# Tuning an antibody against a Sphingobacteriaceae glycolipid-binding domain-containing protein

Target, whose residues carry no prefix: MKQRNILWKGTGDYCTLENCMVTMGERVNTVSAIVLGVIDNVPFRVNYILHADAKWRTTSFEVSYQLHNNLHKVNYSIDPKGNWTNKGIQYPLYCECAAVDISVTPFTNTLAVKSLELKAGESKTITVLYIDVVEHQTSVQTQTYTRLNENTYRFETADKSFTADIIFDDEGLVVNYPQLFERVYCG

Starting antibody Fv, numbered sequentially along its heavy (H:) and light (L:) chains: VH: EVQLLESGGGLVQPGGSLRLSCAASGITSISSRSMYWVRQAPGKGLEWIGSIRGNPKGYTYYADSAKGRFTISRDNSKNTLYLQMNSLRAEDTAVYYCARRHYDLYYAFDLWGQGTLVTVSS VL: DIQMTQSPSSLSASVGDRVTITCQASESIDDDNLAWYQQKPGKAPKLLIYRADDLFSGVPSRFSGSGSGTDFTLTISSLQPEDFATYYCQQLPSPTNVPYTFGGGTKVEIK

Co-folded model of the target and the binder:
Amino acid sequence: MKQRNILWKGTGDYCTLENCMVTMGERVNTVSAIVLGVIDNVPFRVNYILHADAKWRTTSFEVSYQLHNNLHKVNYSIDPKGNWTNKGIQYPLYCECAAVDISVTPFTNTLAVKSLELKAGESKTITVLYIDVVEHQTSVQTQTYTRLNENTYRFETADKSFTADIIFDDEGLVVNYPQLFERVYCG
Amino acid sequence: EVQLLESGGGLVQPGGSLRLSCAASGITSISSRSMYWVRQAPGKGLEWIGSIRGNPKGYTYYADSAKGRFTISRDNSKNTLYLQMNSLRAEDTAVYYCARRHYDLYYAFDLWGQGTLVTVSS
Amino acid sequence: DIQMTQSPSSLSASVGDRVTITCQASESIDDDNLAWYQQKPGKAPKLLIYRADDLFSGVPSRFSGSGSGTDFTLTISSLQPEDFATYYCQQLPSPTNVPYTFGGGTKVEIK
């Protein structure tokens, strides 16, 4: 069992600091993190826990977040067939989602990179469940990843209105998300 | 003082296209802010059309009346928000406003532009 | 989607009158997600009230908001000539991904 502790600093729209703990096992990978941030002088906090299988396919997650005095939670379990459930209720609209994307962390880009297993020059468009913790919105979104070289992946929104060349380390953890996040510690 | 100014409205035939602009002045950057389009048909109430997030990905959200026909985008270097409207219909005739949210005010829109009129008729 | 029903659709009142406008949501909403706007003819809306009962900066204290759940009220305690306008309630996004919705508006005319 191998553990990593990563700290990311937000350099873009939000003033954030994240402490992310990744535990990598033979069959299960576990991620537990806290994000502290501020937007327009309004502080917010996010806790997330995520489980993934040996191929980094998400099997469950919970995102708890607070903006102002309101506490919110988004959680789902995903079976090997891609069925999404919450408290026994099926969510068929999410069946095409390959991953979750949490708005205030670069960690969920690691989920995409590790699960897609792209070769150099290869491109793939995926659908994700996007969790926008600041807007209180959850939506199905389309994203394109292109592997540019060994450590760099181009992320694009469906209409290409946002593009970023994200740098990952040899373990697939984000080192630099241009203008949005930078890694300040990994151990 | 922060102001929003819409432009690009005018007369267009059904099935046509039009691009509206919303220029922001006096603010640091619209790239850090969620921005919204709201329209008002003549003599009618307000209708939210869509929004664009100021977060890193800049995702867009649309009302059912706009999905598939309208596209919201921004140019951060010009501090300008856009609404591309395609396949226009007579019922799209309205004054179109851009608006801003301030997170201190929860989700309320504290700043509105003056609006630009779009008329869709043959 | 959540529907917002305003009543009355219009009213006439005299200067000094107490005016009450109601807004009803089709299902329960968080008070933090409700706002009120004033719109004068030919002008963009202006924010009056956010979080159902919090007065926006610069808005006269004769305006107040109240309510919770499905039923919300905007009150003008002593109507002034400059309060001739149409008033809209607005439901804001919630964790259920419900889109923004506005009430149909209430036109206030001064007698």

All structures and outcomes here are computed predictions, not measurements.

## 1. H:Leu105

H:Leu105, in CDR-H3, makes no lasting target contact. Does serine in its place matter?

Prediction: The variant scores above the start and becomes the current lead. Serine makes no steady contact either, though packing shifts elsewhere, so the contacts offer no direct explanation.

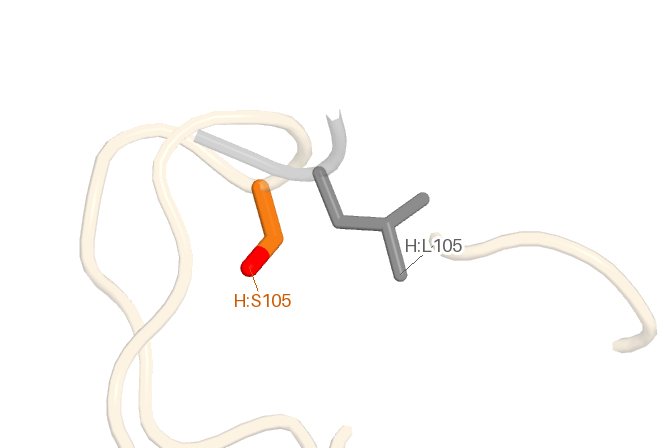
Serine (orange) in place of H:Leu105 (gray), with no target residue (blue in other close-ups) near enough to draw. Each close-up shows one of several predicted models, with close polar atoms joined by dashes; a bond that most other predictions lack is treated as absent in the text.

## 2. H:Ser32, H:Tyr59, H:Tyr107

H:Ser32 hydrogen-bonds to Asp40. H:Tyr59 lies against Tyr130, Gln141 and Thr157 and bonds to Gln143, while H:Tyr107 touches Leu67, Glu135 and His136. What do tyrosine, methionine and arginine do in their respective places?

Prediction: The variant ranks far lower, with no reliable binding geometry. Losing two well-packed rings may be responsible, but no substitution is isolated.

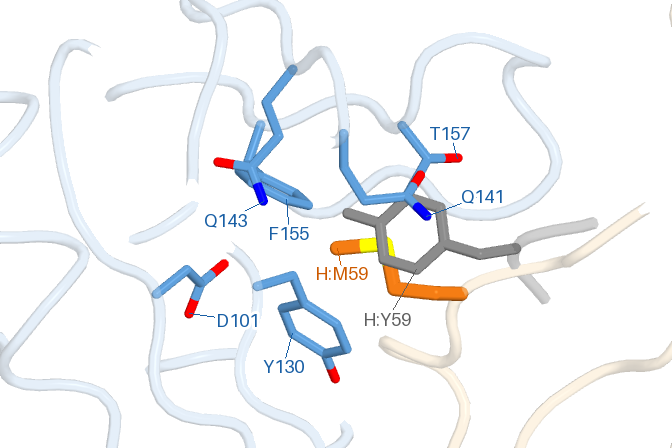
Methionine in place of H:Tyr59, with Tyr130, Gln141 and Gln143.

## 3. H:Tyr107

Besides packing, H:Tyr107 hydrogen-bonds to the backbone of Val134. How does tryptophan in its place fare alone?

Prediction: Predicted binding is weaker. Tryptophan keeps that bond and touches Leu67 and His136, but not Glu135, and H:Asn55 loses its bonds to Tyr130 and Asp132. The larger ring may nudge the antibody out of position.

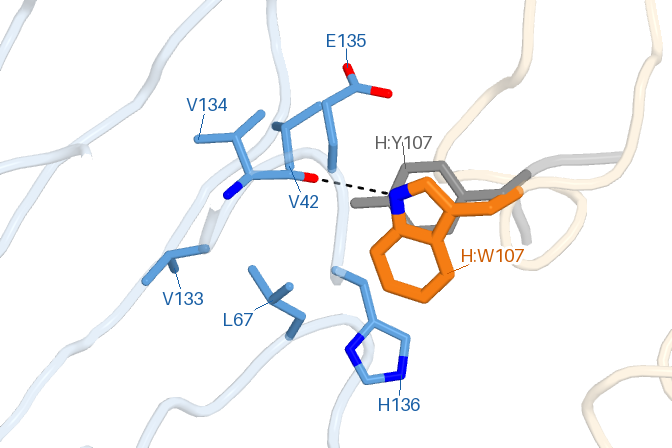
Tryptophan in place of H:Tyr107, with Leu67, Val134, Glu135 and His136.

## 4. H:Thr28, H:Ser34, H:Lys57

In CDR-H1, H:Thr28 has no steady partner and H:Ser34 hydrogen-bonds to Glu135. In CDR-H2, H:Lys57 forms a salt bridge with Asp101 amid Tyr130, Phe155, Thr157 and Phe162. What about isoleucine, alanine and tyrosine, respectively?

Prediction: The calculation favors this variant, and all three substitutions carry forward. H:Ile28 stays free, while H:Ala34 touches Glu135 and bonds to it through its own backbone. H:Tyr57 keeps lysine's packing partners and trades the salt bridge for a hydrogen bond to Tyr177. A ring plausibly suits this aromatic pocket, though the credit cannot be divided.

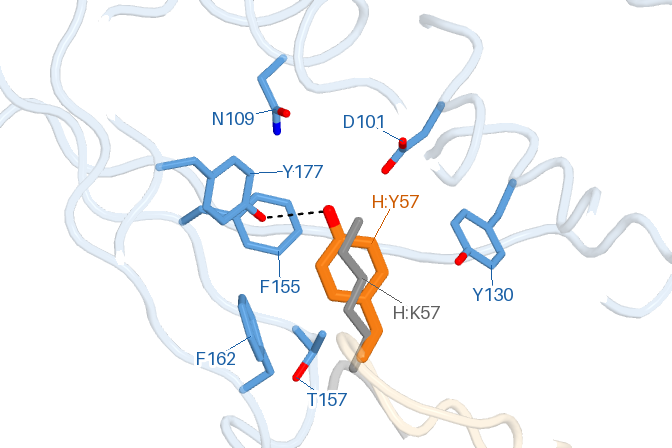
Tyrosine in place of H:Lys57, with Asp101, Tyr130, Phe155, Phe162 and Tyr177.

## 5. H:Arg101, H:Tyr106, L:Thr96

H:Arg101 grazes Glu135 and Gln137, H:Tyr106 rests on Asn70 and hydrogen-bonds to His72, and L:Thr96 skims a patch including Tyr94. What follows from tyrosine, histidine and glutamine in their respective places?

Prediction: The variant scores far below the current lead. H:Tyr101 meets Glu135 and L:Gln96 bonds to Tyr94, but H:His106 holds nothing, and H:Tyr103 loses Leu67 and Asn70. A loosened CDR-H3 probably outweighs the gains.

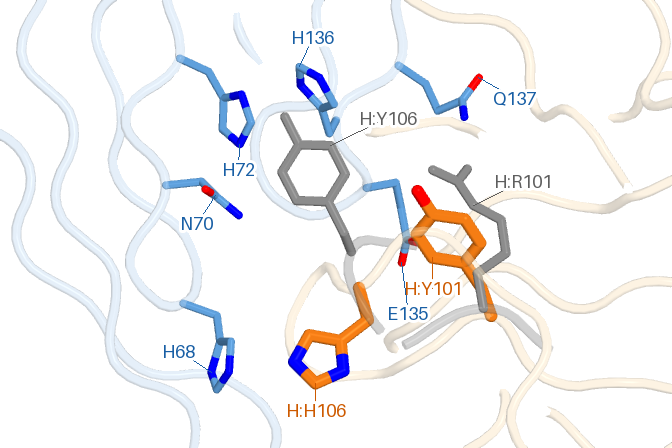
Histidine in place of H:Tyr106 and tyrosine in place of H:Arg101, with Asn70, His72 and Glu135.

## 6. H:Tyr57, H:Tyr106, H:Tyr107

H:Tyr57 occupies the aromatic pocket, H:Tyr106 meets Asn70 and His72, and H:Tyr107 meets Glu135 and His136. What happens with arginine in place of H:Tyr106 and tryptophan in place of the other two?

Prediction: The variant is strongly disfavored and cannot be placed on the target with confidence. Tryptophan at H:107 already ranks lower alone, and crowding at H:57 may add to the cost.

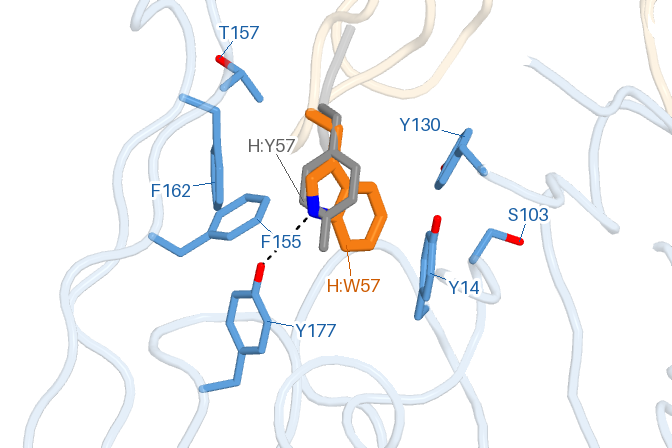
Tryptophan in place of H:Tyr57, with Tyr130, Phe155 and Phe162.

## 7. H:Tyr57, H:Arg101, L:Tyr100

H:Tyr57 hydrogen-bonds to Tyr177, H:Arg101 brushes Glu135 and Gln137, and L:Tyr100 bonds to Gln137. How do phenylalanine, leucine and leucine, respectively, compare?

Prediction: Predicted binding is much weaker. H:Phe57 stays in the pocket and its backbone bonds to Ser161, but it has no hydroxyl for Tyr177. H:Leu101 only grazes Gln137, and L:Leu100 loses contact. Removing these polar groups together may explain the drop.

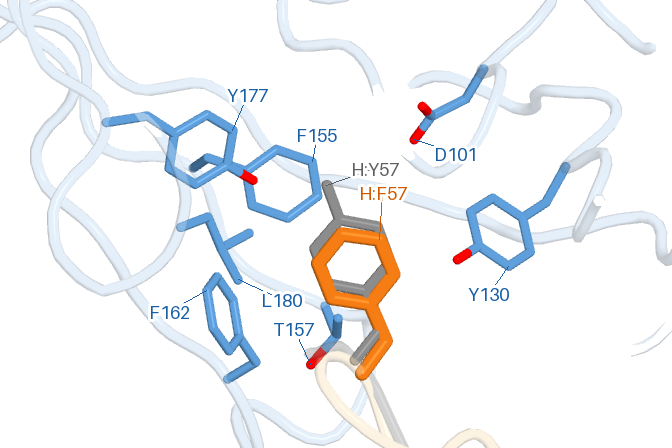
Phenylalanine in place of H:Tyr57, with Phe155, Phe162 and Tyr177.

## 8. H:Arg53, H:Asn55, H:Arg101

In CDR-H2, H:Arg53 pairs with Asp132 and hydrogen-bonds to Gln137, and H:Asn55 bonds to Asp13 and Tyr14. H:Arg101 makes only glancing contact. What if alanine, isoleucine and glycine stand in place of H:Arg53, H:Arg101 and H:Asn55, respectively?

Prediction: The variant is inferior by the score. H:Ala53 and H:Gly55 scarcely reach Asp132 and Tyr14, and H:Ile101 has no steady partner. The combined loss of polar contacts is a possible cause.

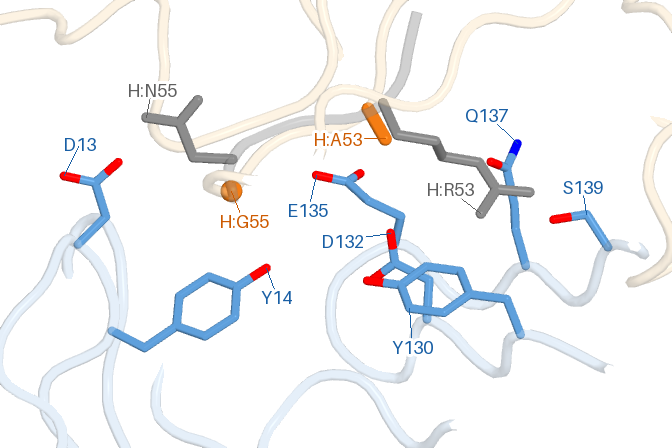
Alanine in place of H:Arg53 and glycine in place of H:Asn55, with Asp13, Tyr14 and Asp132.

## 9. L:Thr96

L:Thr96, in CDR-L3, lightly touches Tyr76, Tyr91, Tyr94 and Thr138. Does aspartate in its place change anything?

Prediction: The variant ranks about level, so the current lead stays. Aspartate only skims Tyr94 and Thr138, suggesting an edge position that tolerates a charge.

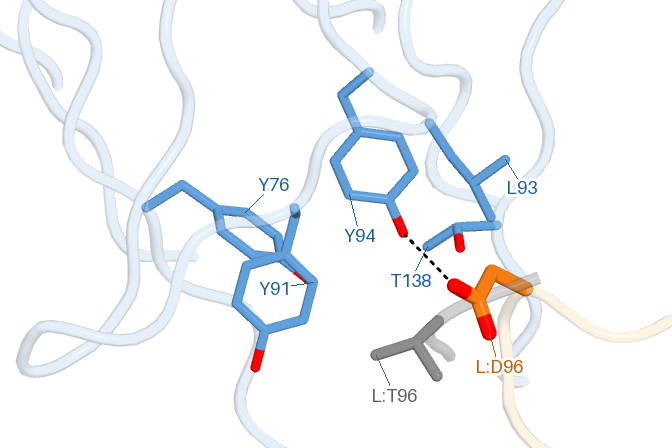
Aspartate in place of L:Thr96, with Tyr94 and Thr138.

## 10. H:Arg53, L:Pro93, L:Asn97

H:Arg53 engages Asp132 and Gln137, L:Pro93 rests against Gln137, and L:Asn97 brushes Thr138 through Val140. What do methionine, methionine and phenylalanine bring in their respective places?

Prediction: They rank far below the current lead. Both methionines touch Gln137, and H:Phe97 covers Ser139 and Val140. The Asp132 salt bridge is gone, and greasy side chains may suit this largely polar strand poorly, but the cause is uncertain.

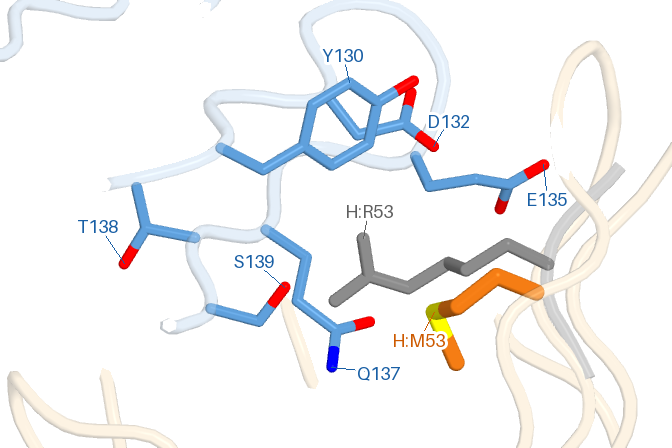
Methionine in place of H:Arg53, with Asp132 and Gln137.

## 11. H:Arg53

What does threonine in place of H:Arg53 do alone, given arginine's bonds to Asp132 and Gln137?

Prediction: The score is essentially unchanged, and arginine is kept. Threonine hardly reaches Asp132, while H:Tyr107 gains a bond to the Val134 backbone. The salt bridge thus appears dispensable, and its loss alone is unlikely to explain variants 8 and 10.

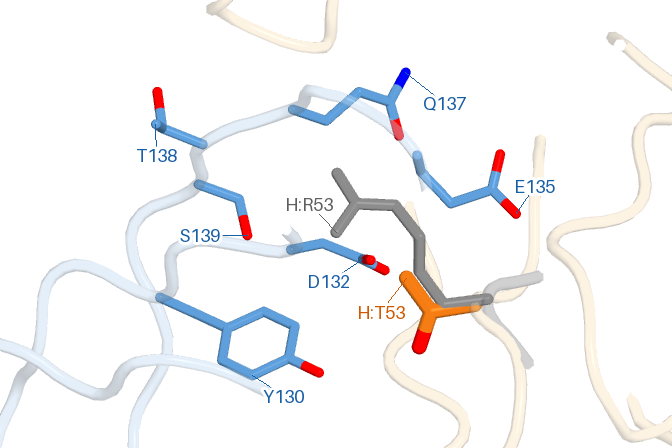
Threonine in place of H:Arg53, with Asp132 and Gln137.

## 12. H:Ser32, H:Tyr59, H:Tyr103

H:Ser32 touches Ile39 and Asp40, and H:Tyr59 spans Tyr130, Gln141, Gln143 and Thr157. H:Tyr103 sits against Val42, Leu67 and Val134, bonding to the Val134 backbone. How do lysine, threonine and tryptophan, respectively, fare?

Prediction: The calculation heavily disfavors them. H:Lys32 forms a salt bridge with Asp40, but H:Thr59 merely grazes Gln141, and H:Trp103 gives up Val134 while reaching Ile39 and His68. The new charge pair apparently cannot repay the lost tyrosine contacts.

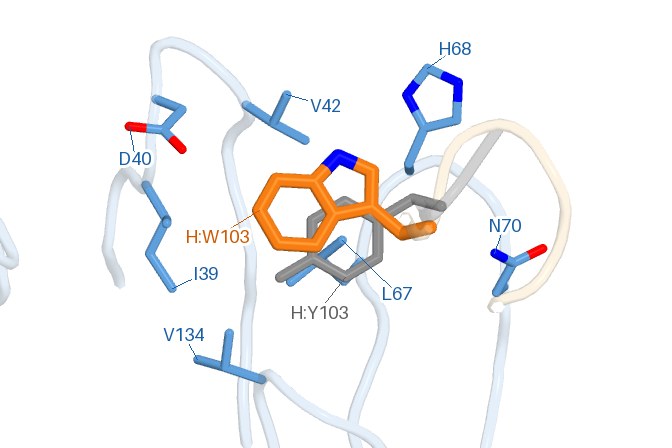
Tryptophan in place of H:Tyr103, with Ile39, Val42, Leu67 and Val134.

## 13. H:Ile28, H:Ala34, H:Arg53

H:Ile28 has no steady contact, H:Ala34 holds Glu135, and H:Arg53 pairs with Asp132. What about proline, threonine and glutamate in their respective places?

Prediction: The variant scores far lower. H:Pro28 brushes Asp40, H:Thr34 hydrogen-bonds to Glu135, and H:Glu53 puts a negative charge beside Asp132. Since neutral threonine is tolerated at H:53, repulsion is a plausible contributor.

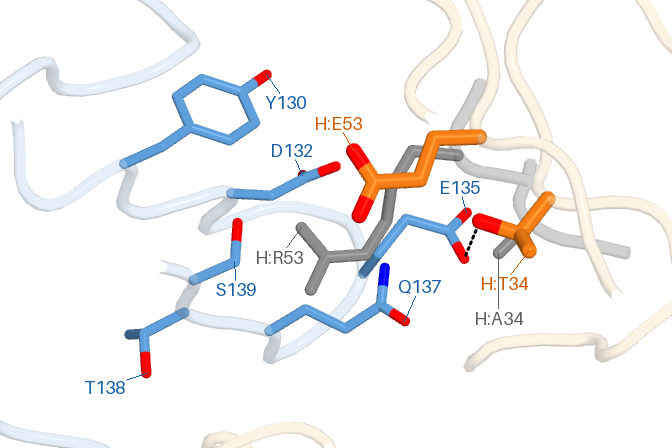
Glutamate in place of H:Arg53 and threonine in place of H:Ala34, with Asp132 and Glu135.

## 14. H:Pro56, H:Tyr57, H:Tyr106

H:Pro56 lies against Phe162 and Leu180, H:Tyr57 sits in the aromatic pocket, and H:Tyr106 meets Asn70 and His72. What results from leucine, tryptophan and proline, respectively?

Prediction: Predicted binding is far weaker, and no trustworthy complex emerges. Tryptophan may overfill the pocket, or proline may distort CDR-H3.

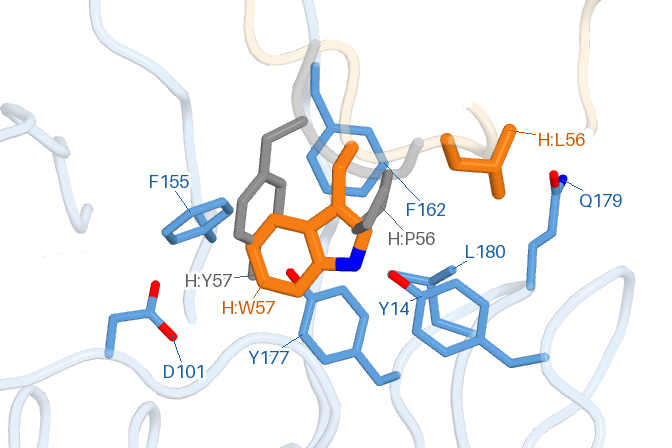
Tryptophan in place of H:Tyr57 and leucine in place of H:Pro56, with Phe162, Tyr177 and Leu180.

## 15. H:Pro56, H:His102, L:Thr96

H:Pro56 touches Phe162 and Leu180, H:His102 lacks a steady partner, and L:Thr96 skims the interface edge. What do serine, glycine and aspartate do in their respective places?

Prediction: The variant ranks higher and becomes the current lead. H:Ser56 keeps Phe162 and hydrogen-bonds to Asp13 through side chain and backbone, whereas proline has no donor to offer. H:Gly102 makes no steady contact, and L:Asp96, which changes little alone, grazes Thr138. The gain may come from the Asp13 bonds or from glycine relaxing CDR-H3.

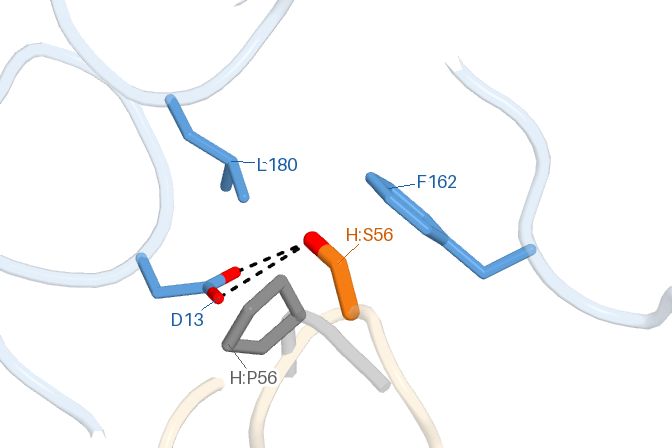
Serine in place of H:Pro56, with Asp13, Phe162 and Leu180.

## What this target wants

The best design combines variants 1, 4 and 15 and ranks far above the start, with a confidently predicted interface: VH: EVQLLESGGGLVQPGGSLRLSCAASGIISISSRAMYWVRQAPGKGLEWIGSIRGNSYGYTYYADSAKGRFTISRDNSKNTLYLQMNSLRAEDTAVYYCARRGYDSYYAFDLWGQGTLVTVSS VL: DIQMTQSPSSLSASVGDRVTITCQASESIDDDNLAWYQQKPGKAPKLLIYRADDLFSGVPSRFSGSGSGTDFTLTISSLQPEDFATYYCQQLPSPDNVPYTFGGGTKVEIK

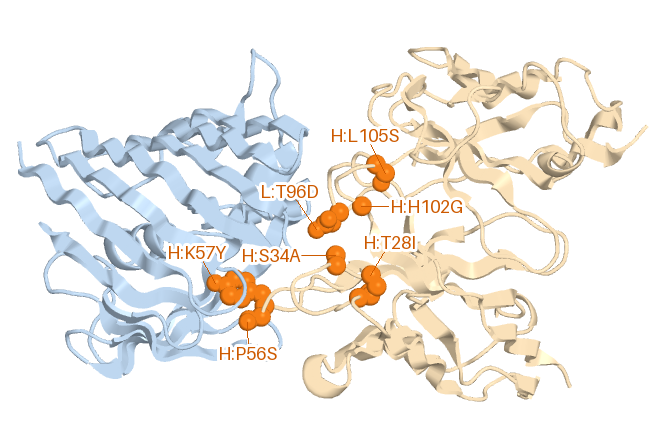
The final complex, with the target pale blue, the antibody pale orange and the changed side chains as orange spheres.

The predictions favor an interface carried by heavy-chain tyrosines, which combine ring packing with hydrogen bonding. H:Tyr57 sits among Tyr130, Phe155 and Phe162 and bonds to Tyr177, while H:Tyr59 covers Tyr130, Gln141 and Thr157. H:Tyr103 takes the hydrophobic patch of Ile39, Val42, Leu67 and Val134, and H:Tyr106 and H:Tyr107 line Asn70 and His72.

Around them, the calculation favors hydrogen-bond donors or positive charges facing the target's acids: H:Ser56 at Asp13, H:Arg33 at Asp40 and Glu135, and the H:Ala34 backbone at Glu135. L:Tyr100 supplies a bond to Gln137. H:53 accepts arginine or threonine, and serine is preferred to leucine at H:105.

The predictions argue against tryptophan at H:107. Less certainly, because these substitutions come only in groups, they also disfavor tryptophan at H:57, a negative charge beside Asp132, and replacing the tyrosines at H:59, H:103, H:106 or L:100.